A minibinder for an RsbRD N-terminal domain-containing protein

The starting design is a 65-residue minibinder that lays two helices against a largely helical face of its target, the RsbT co-antagonist protein RsbRD N-terminal domain-containing protein from Cystobacterineae. All structures and binding effects described here are computed, not measured.

Target: MPERNIHEEVITAWRKGWAGTLAPPALLDLFERALDALWRRAHMSLGEMTLMAIVDRVIHQGSEKFPPLARLKVETSGVHFGELRHSAQTLDRELLEESLVFLVYELLRVFGTLTGEILTPGLHAELQKVRGPSAASPEGKP

Starting design: PSPIEIAEIALSNIMSFLDSSLDEMIEAAGGKHLEELKAAKKAFLKKHYKIISDFLRREAEARLQ

Here is the predicted structure of the unmutated complex.
């Protein structure tokens, strides 16, 4: 059954909206906005304590495979990127991108599993609204 | 708050969200198949209570060592 990949399809489509390879500051700006969009949408339904529990667990478990995620901090106001931005100066760009893509995927997957996919359409819609700094200049433009 | 207290709040909030969302879906059906839909809601909530409880309690236990 191919049902397990609905989040991968949305993320693949979302990534095609970025132009080329993003430098680490732009990559972090994009993913900070993505996490904020997911947070705000889920917050409307679940509240901040619930979000802290879910997101913190996802980040903690994800950091075992993707160490850059350990630099993210979860608070009642959302996910804070300050420490990751500081350490990103010494991180491999591809590892940073893979770590952040995994985080978005895993959050969508876990919210879907926990809610029987009831939250999933809203989360997908909010993610697809988040555009990179090159949204006005898609692929191939300097 | 302790990790266990956070997990209990989160479980309650998620279950309340699911309960309300399913009630809205049943109301939207306009009374058709009411008993079948109520039974499906009960089964869904029972299943998801375990899924959510297991997810949240594993995190709380990891934090407590």
């Amino acid at each position: 059954m191919p049902e397990r990949n609905i989040h991968e399809e949305v993320i693949t489509a979302w990534r095609k909206g970025w132009a080329g390879t993003l430098a680490p500051p732009a990559l972090l700006d994009l993913f900070e906005r993505a996490l904020d969009a997911l947070w705000r949408r889920a917050h409307m339904s679940l509240g901040e304590m619930t979000l802290m529990a879910i997101v913190d667990r996802v980040i903690h478990q994800g950091s075992e495979k993707f160490p850059p995620l350990a630099r993210l901090k979860v608070e009642t106001s959302g996910v804070h990127f300050g420490e990751l931005r500081h350490s990103a100066q010494t991180l491999d760009r591809e590892l940073l991108e893979e770590s952040l893509v995994f985080l978005v995927y895993e959050l969508l997957r876990v919210f879907g599993t926990l809610t029987g996919e009831i939250l999933t359409p809203g989360l997908h819609a909010e993610l697809q609204k988040v555009r990179g700094p090159s949204a006005a200049s898609p692929e191939g433009k300097p | 708050p302790s990790p266990i207290e956070i997990a209990e709040i989160a479980l309650s909030n998620i279950m309340s969200f699911l309960d309300s969302s399913l009630d809205e879906m049943i109301e939207a059906a306009g009374g058709k198949h009411l008993e079948e839909l109520k039974a499906a809601k009960k089964a869904f909530l029972k299943k998801h209570y375990k899924i959510i409880s297991d997810f949240l309690r594993r995190e709380a236990e990891a934090r407590l060592q």

The binder's first helix runs from target Met49 and Thr50 toward Thr115 and Ile118. Its second returns past target Gly116 and Leu114 to the charged pair Asp56 and Arg57.

1. S21F+E59R replaces binder Ser21, which rests against target Ile118, and binder Glu59, which lies along target Arg57 near the like charge of Asp56. In simulations, the variant binds far less favorably than the start. It has no reliable placement on the target, so crowding at 21 and repulsion from target Arg57 are only possibilities.

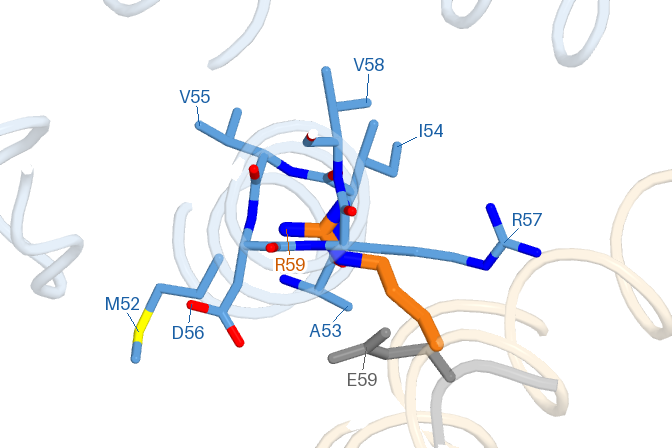
E59R overlaid on the earlier pose, with the old side chain gray, the new one orange and target residues, including Asp56 and Arg57, blue. Dashes in these pictures mark polar contacts in a single prediction; the text follows the consensus of the predictions, so the two can differ.

2. F55L shrinks binder Phe55, which contacts target Ile54, Arg57, Val110 and Leu114 and makes a backbone hydrogen bond to Arg57. The variant is predicted to bind much worse than the start. No convincing complex emerges, which suggests that leucine, though hydrophobic, cannot cover the surface the ring spans.

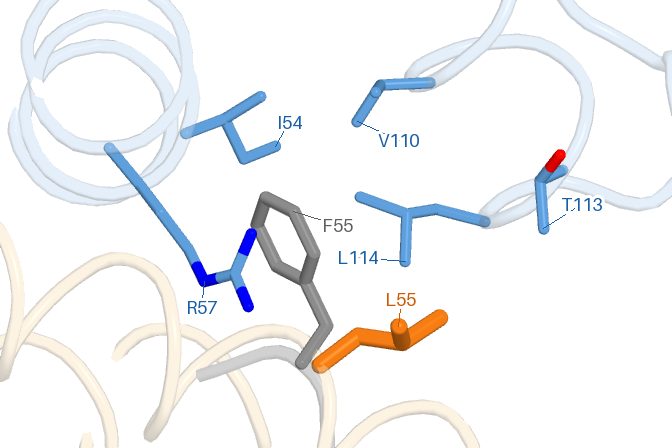
F55L overlaid on the earlier pose, among target Ile54, Arg57, Val110 and Leu114.

3. F17H changes the binder ring that sits among target Ser45, Leu46, Thr115, Ile118 and Leu119. With it, the binder ranks far below the start in predicted binding. Its position becomes uncertain; histidine is presumably too polar for this mostly greasy site.

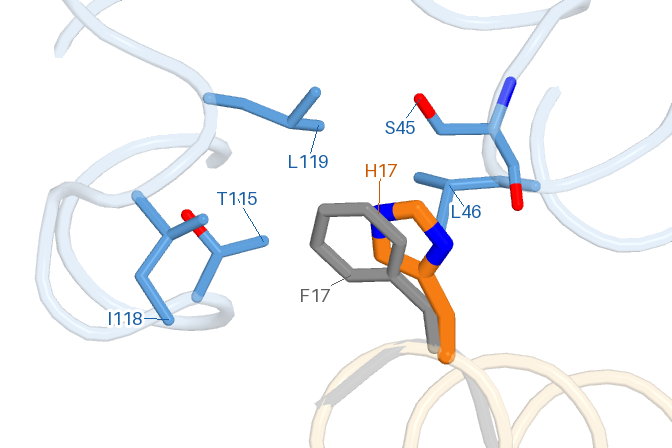
F17H overlaid on the earlier pose, near target Leu46, Ile118 and Leu119.

4. A10L+E59L puts leucines in place of binder Ala10, which touches target Thr50, and binder Glu59, beside target Asp56 and Arg57. The computed affinity trails that of the start by a wide margin. With no trustworthy arrangement to inspect, the loss cannot be assigned to either change.

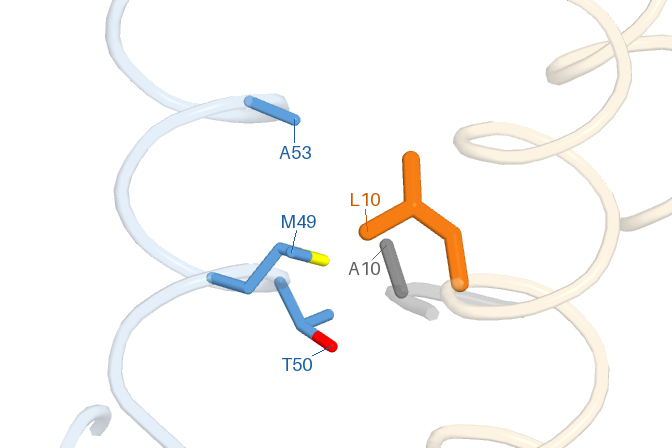
A10L beside target Met49, Thr50 and Ala53.

5. A10L+N13E alters two binder contacts with target Thr50: the packing of Ala10 and a hydrogen bond from Asn13. Predicted binding is weaker than for the start. The complex is again poorly defined. Leucine may crowd the threonine, or glutamate may be a poorer partner for it than the neutral amide.

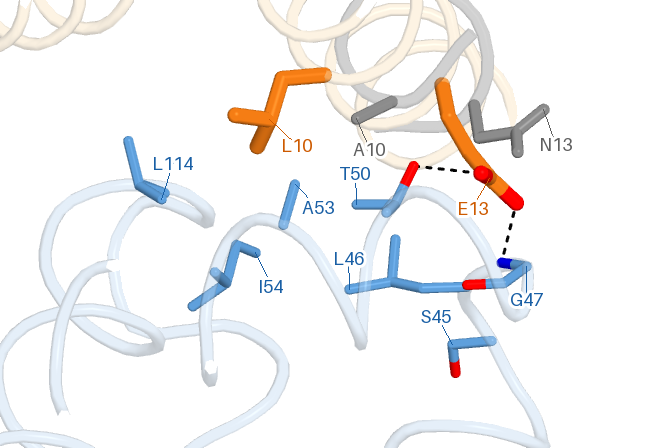
A10L+N13E with target Leu46, Gly47, Thr50 and Ala53.

6. L18R swaps binder Leu18, which leans on target Thr115, for arginine. The simulated variant binds far less favorably than the start. It finds no dependable position, perhaps because a charged group is costly to bury at this contact.

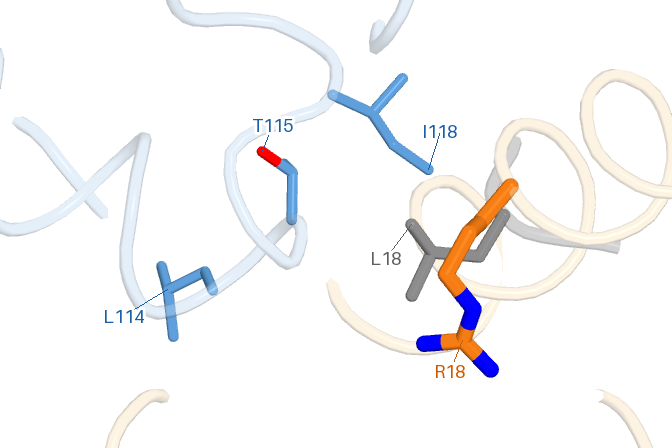
L18R overlaid on the earlier pose, near target Leu114, Thr115 and Ile118.

7. F17S+F55S replaces binder Phe17, between target Leu46 and Ile118, and binder Phe55, against target Val110 and Leu114. The variant is expected to bind much worse than the start. No clear binding mode remains, consistent with small polar side chains leaving both hydrophobic patches uncovered.

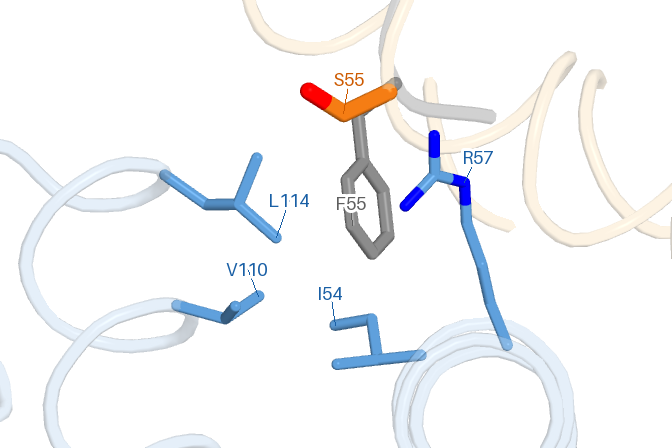
F55S overlaid on the earlier pose, with target Ile54, Arg57, Val110 and Leu114.

8. F44Q+L56K changes binder Phe44, which covers target Gly116 and Ile118, and binder Leu56, which only grazes target Ala53. The binder is predicted to rank far below the start. Its placement is unresolved. Losing the ring seems the likelier cause, but the changes are not tested separately.

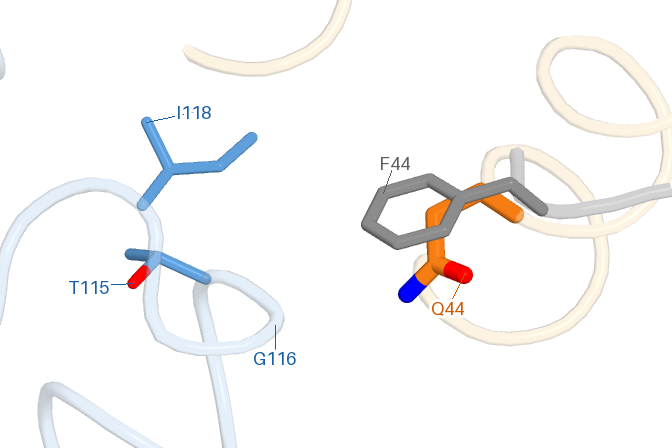
F44Q overlaid on the earlier pose, by target Thr115, Gly116 and Ile118.

9. I6V trims one carbon from binder Ile6, which lies against target Met49. The modelled affinity falls far short of the start's. The binder is no longer placed with confidence. Valine may reach the methionine less well, though that hardly explains so large a drop.

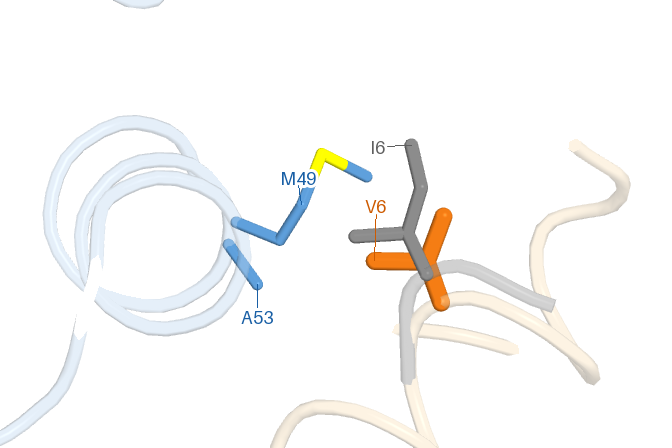
I6V beside target Met49 and Ala53.

10. F17G removes the binder side chain that bridges target Leu46, Ile118 and Leu119. Computed binding is far weaker than for the start. There is no settled complex; glycine probably leaves a cavity and may also loosen the helix.

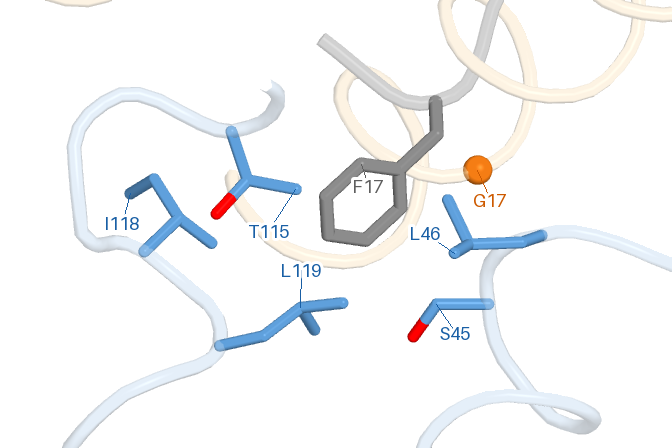
F17G with target Leu46, Thr115, Ile118 and Leu119.

11. F17I puts a branched aliphatic group where binder Phe17 meets that same target patch. In simulations it binds far less favorably than the start. This variant also lacks a reliable placement. Together with histidine and glycine, it suggests that the site needs phenylalanine's shape as well as its nonpolar character.

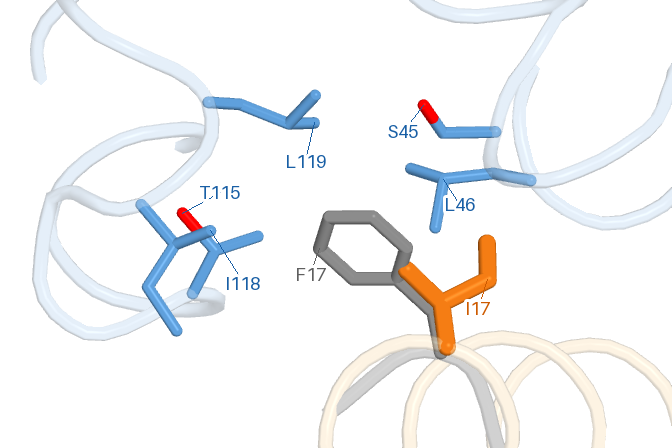
F17I overlaid on the earlier pose, among target Leu46, Ile118 and Leu119.

12. A62W enlarges binder Ala62, which sits near the end of the second helix without any consistent target contact. The variant is predicted to bind much better than the start and becomes the best design so far. Trp62 lies against target Asp56 and His60 and hydrogen-bonds to the histidine. The indole apparently extends the interface onto surface that alanine cannot reach.

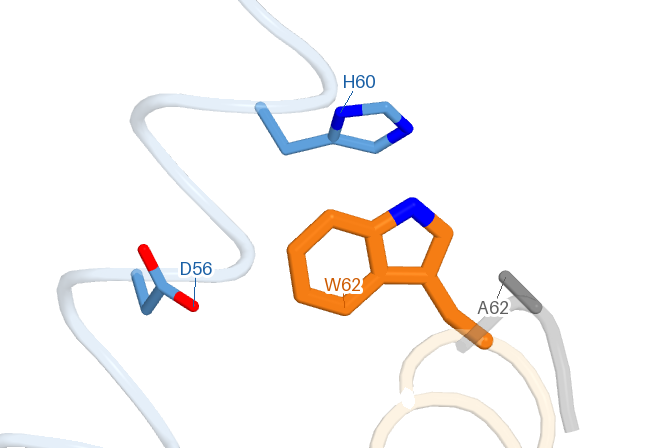
A62W with target Asp56 and His60.

13. H48Q+I52S, added to A62W, replaces binder His48, which touches target Gly116 and hydrogen-bonds to its backbone, and binder Ile52, which rests on target Leu114. In predicted binding it ranks above the best design so far, and both changes carry forward. Gln48 hydrogen-bonds to the target backbone at Thr113, Leu114 and Gly116 and touches Thr115, while Ser52 bonds to the backbone of target Leu114. Contacts elsewhere rearrange too, including those with target Ile118. This exposed backbone seems to suit neutral polar partners, though neither change can be credited alone.

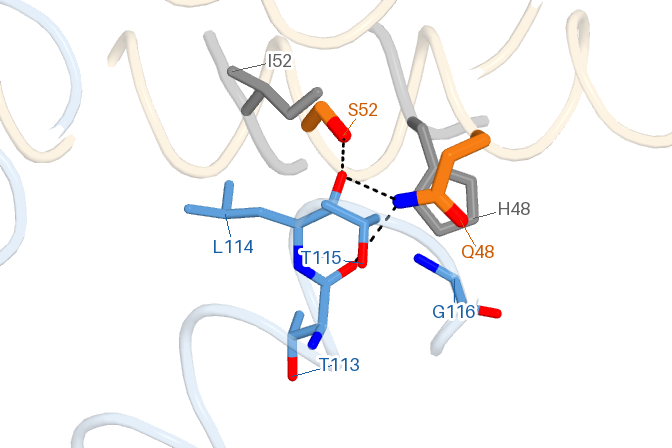
H48Q+I52S along target Thr113, Leu114, Thr115 and Gly116.

14. E59W replaces binder Glu59, which in this background lies against target Arg57. The computed affinity exceeds that of the best design so far, and the change is kept. Trp59 spreads over target Met52, Ala53, Asp56 and Arg57 and hydrogen-bonds to Asp56. Among other shifts, binder Ile6 now reaches target Met52. The gain plausibly comes from broader packing and from placing a hydrogen-bond donor beside the aspartate. Arginine and leucine at 59 came with other changes in an earlier background, so they offer no clean comparison.

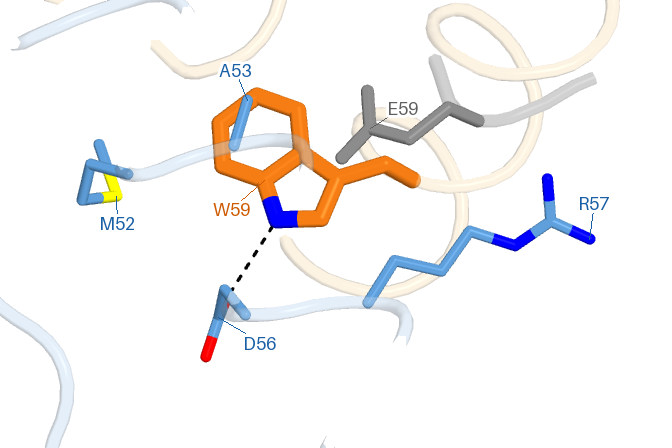
E59W with target Met52, Ala53, Asp56 and Arg57.

15. I51M+R63E changes binder Ile51, which just brushes target Thr113 and Leu114, and binder Arg63, which forms a salt bridge with target Asp56. Predicted binding is far weaker than for the best design so far, which stays in place. Met51 contacts target Thr113, Glu63 brings a negative charge close to target Asp56, and some packing on target Met49 and Met52 is lost. Turning attraction into repulsion is the likely cause, although the methionine may contribute.

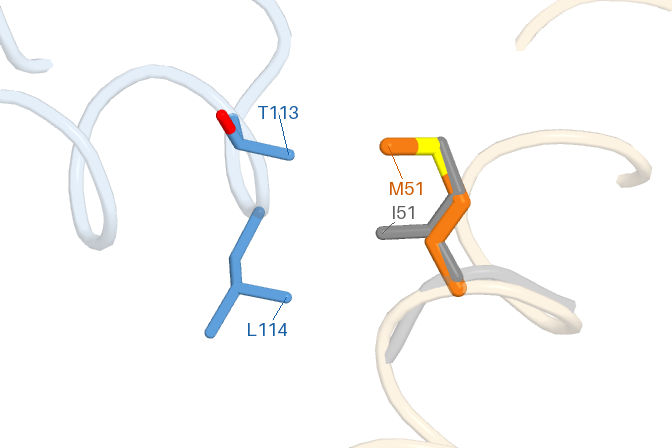
I51M beside target Thr113 and Leu114.

16. A10L+F55N changes binder Ala10, against target Thr50, and binder Phe55, among target Ile54, Arg57, Val110 and Leu114. In simulations the variant binds far less favorably than the best design so far and is dropped. Leu10 contacts target Thr50 and Ala53, but Asn55 only skims target Thr113. The binder shifts, and its Pro1 and Ile6 lose contact with target Met49. Given F55L, losing the ring is a plausible cause; A10L is never tested alone.

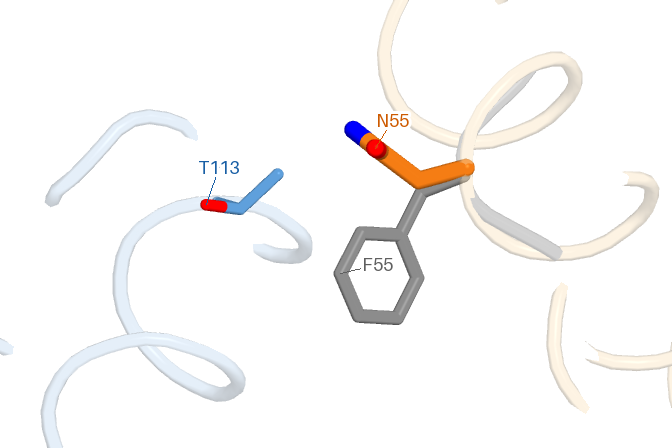
F55N near target Thr113, with the earlier binder overlaid on the new pose.

The best design overall is H48Q+I52S+E59W+A62W, which has a confidently modelled interface and is predicted to bind far better than the start.

Final design: PSPIEIAEIALSNIMSFLDSSLDEMIEAAGGKHLEELKAAKKAFLKKQYKISSDFLRRWAEWRLQ

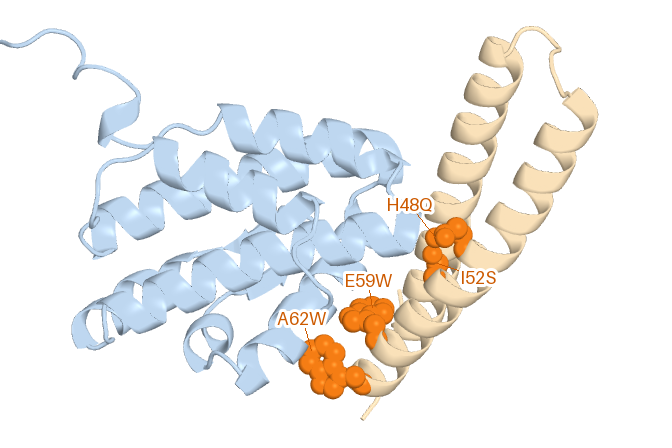
The final complex, with the target pale blue, the binder pale orange and side chains that differ from the start as orange spheres.

For this target, the predictions favor phenylalanines at binder positions 17 and 55, the first against target Leu46, Ile118 and Leu119, the second against Ile54, Val110 and Leu114. Around them, they favor keeping binder Ile6 and Leu18 and, less certainly, Phe44, Ala10 and Asn13. Tryptophans at 59 and 62 add packing and hydrogen bonds around target Asp56 and His60. Glutamine at 48 paired with serine at 52 suits the backbone near target Leu114, and arginine at 63 complements target Asp56. The predictions argue against smaller or polar replacements for either central phenylalanine, shortening position 6, arginine at 18 and, probably, an acid at 63.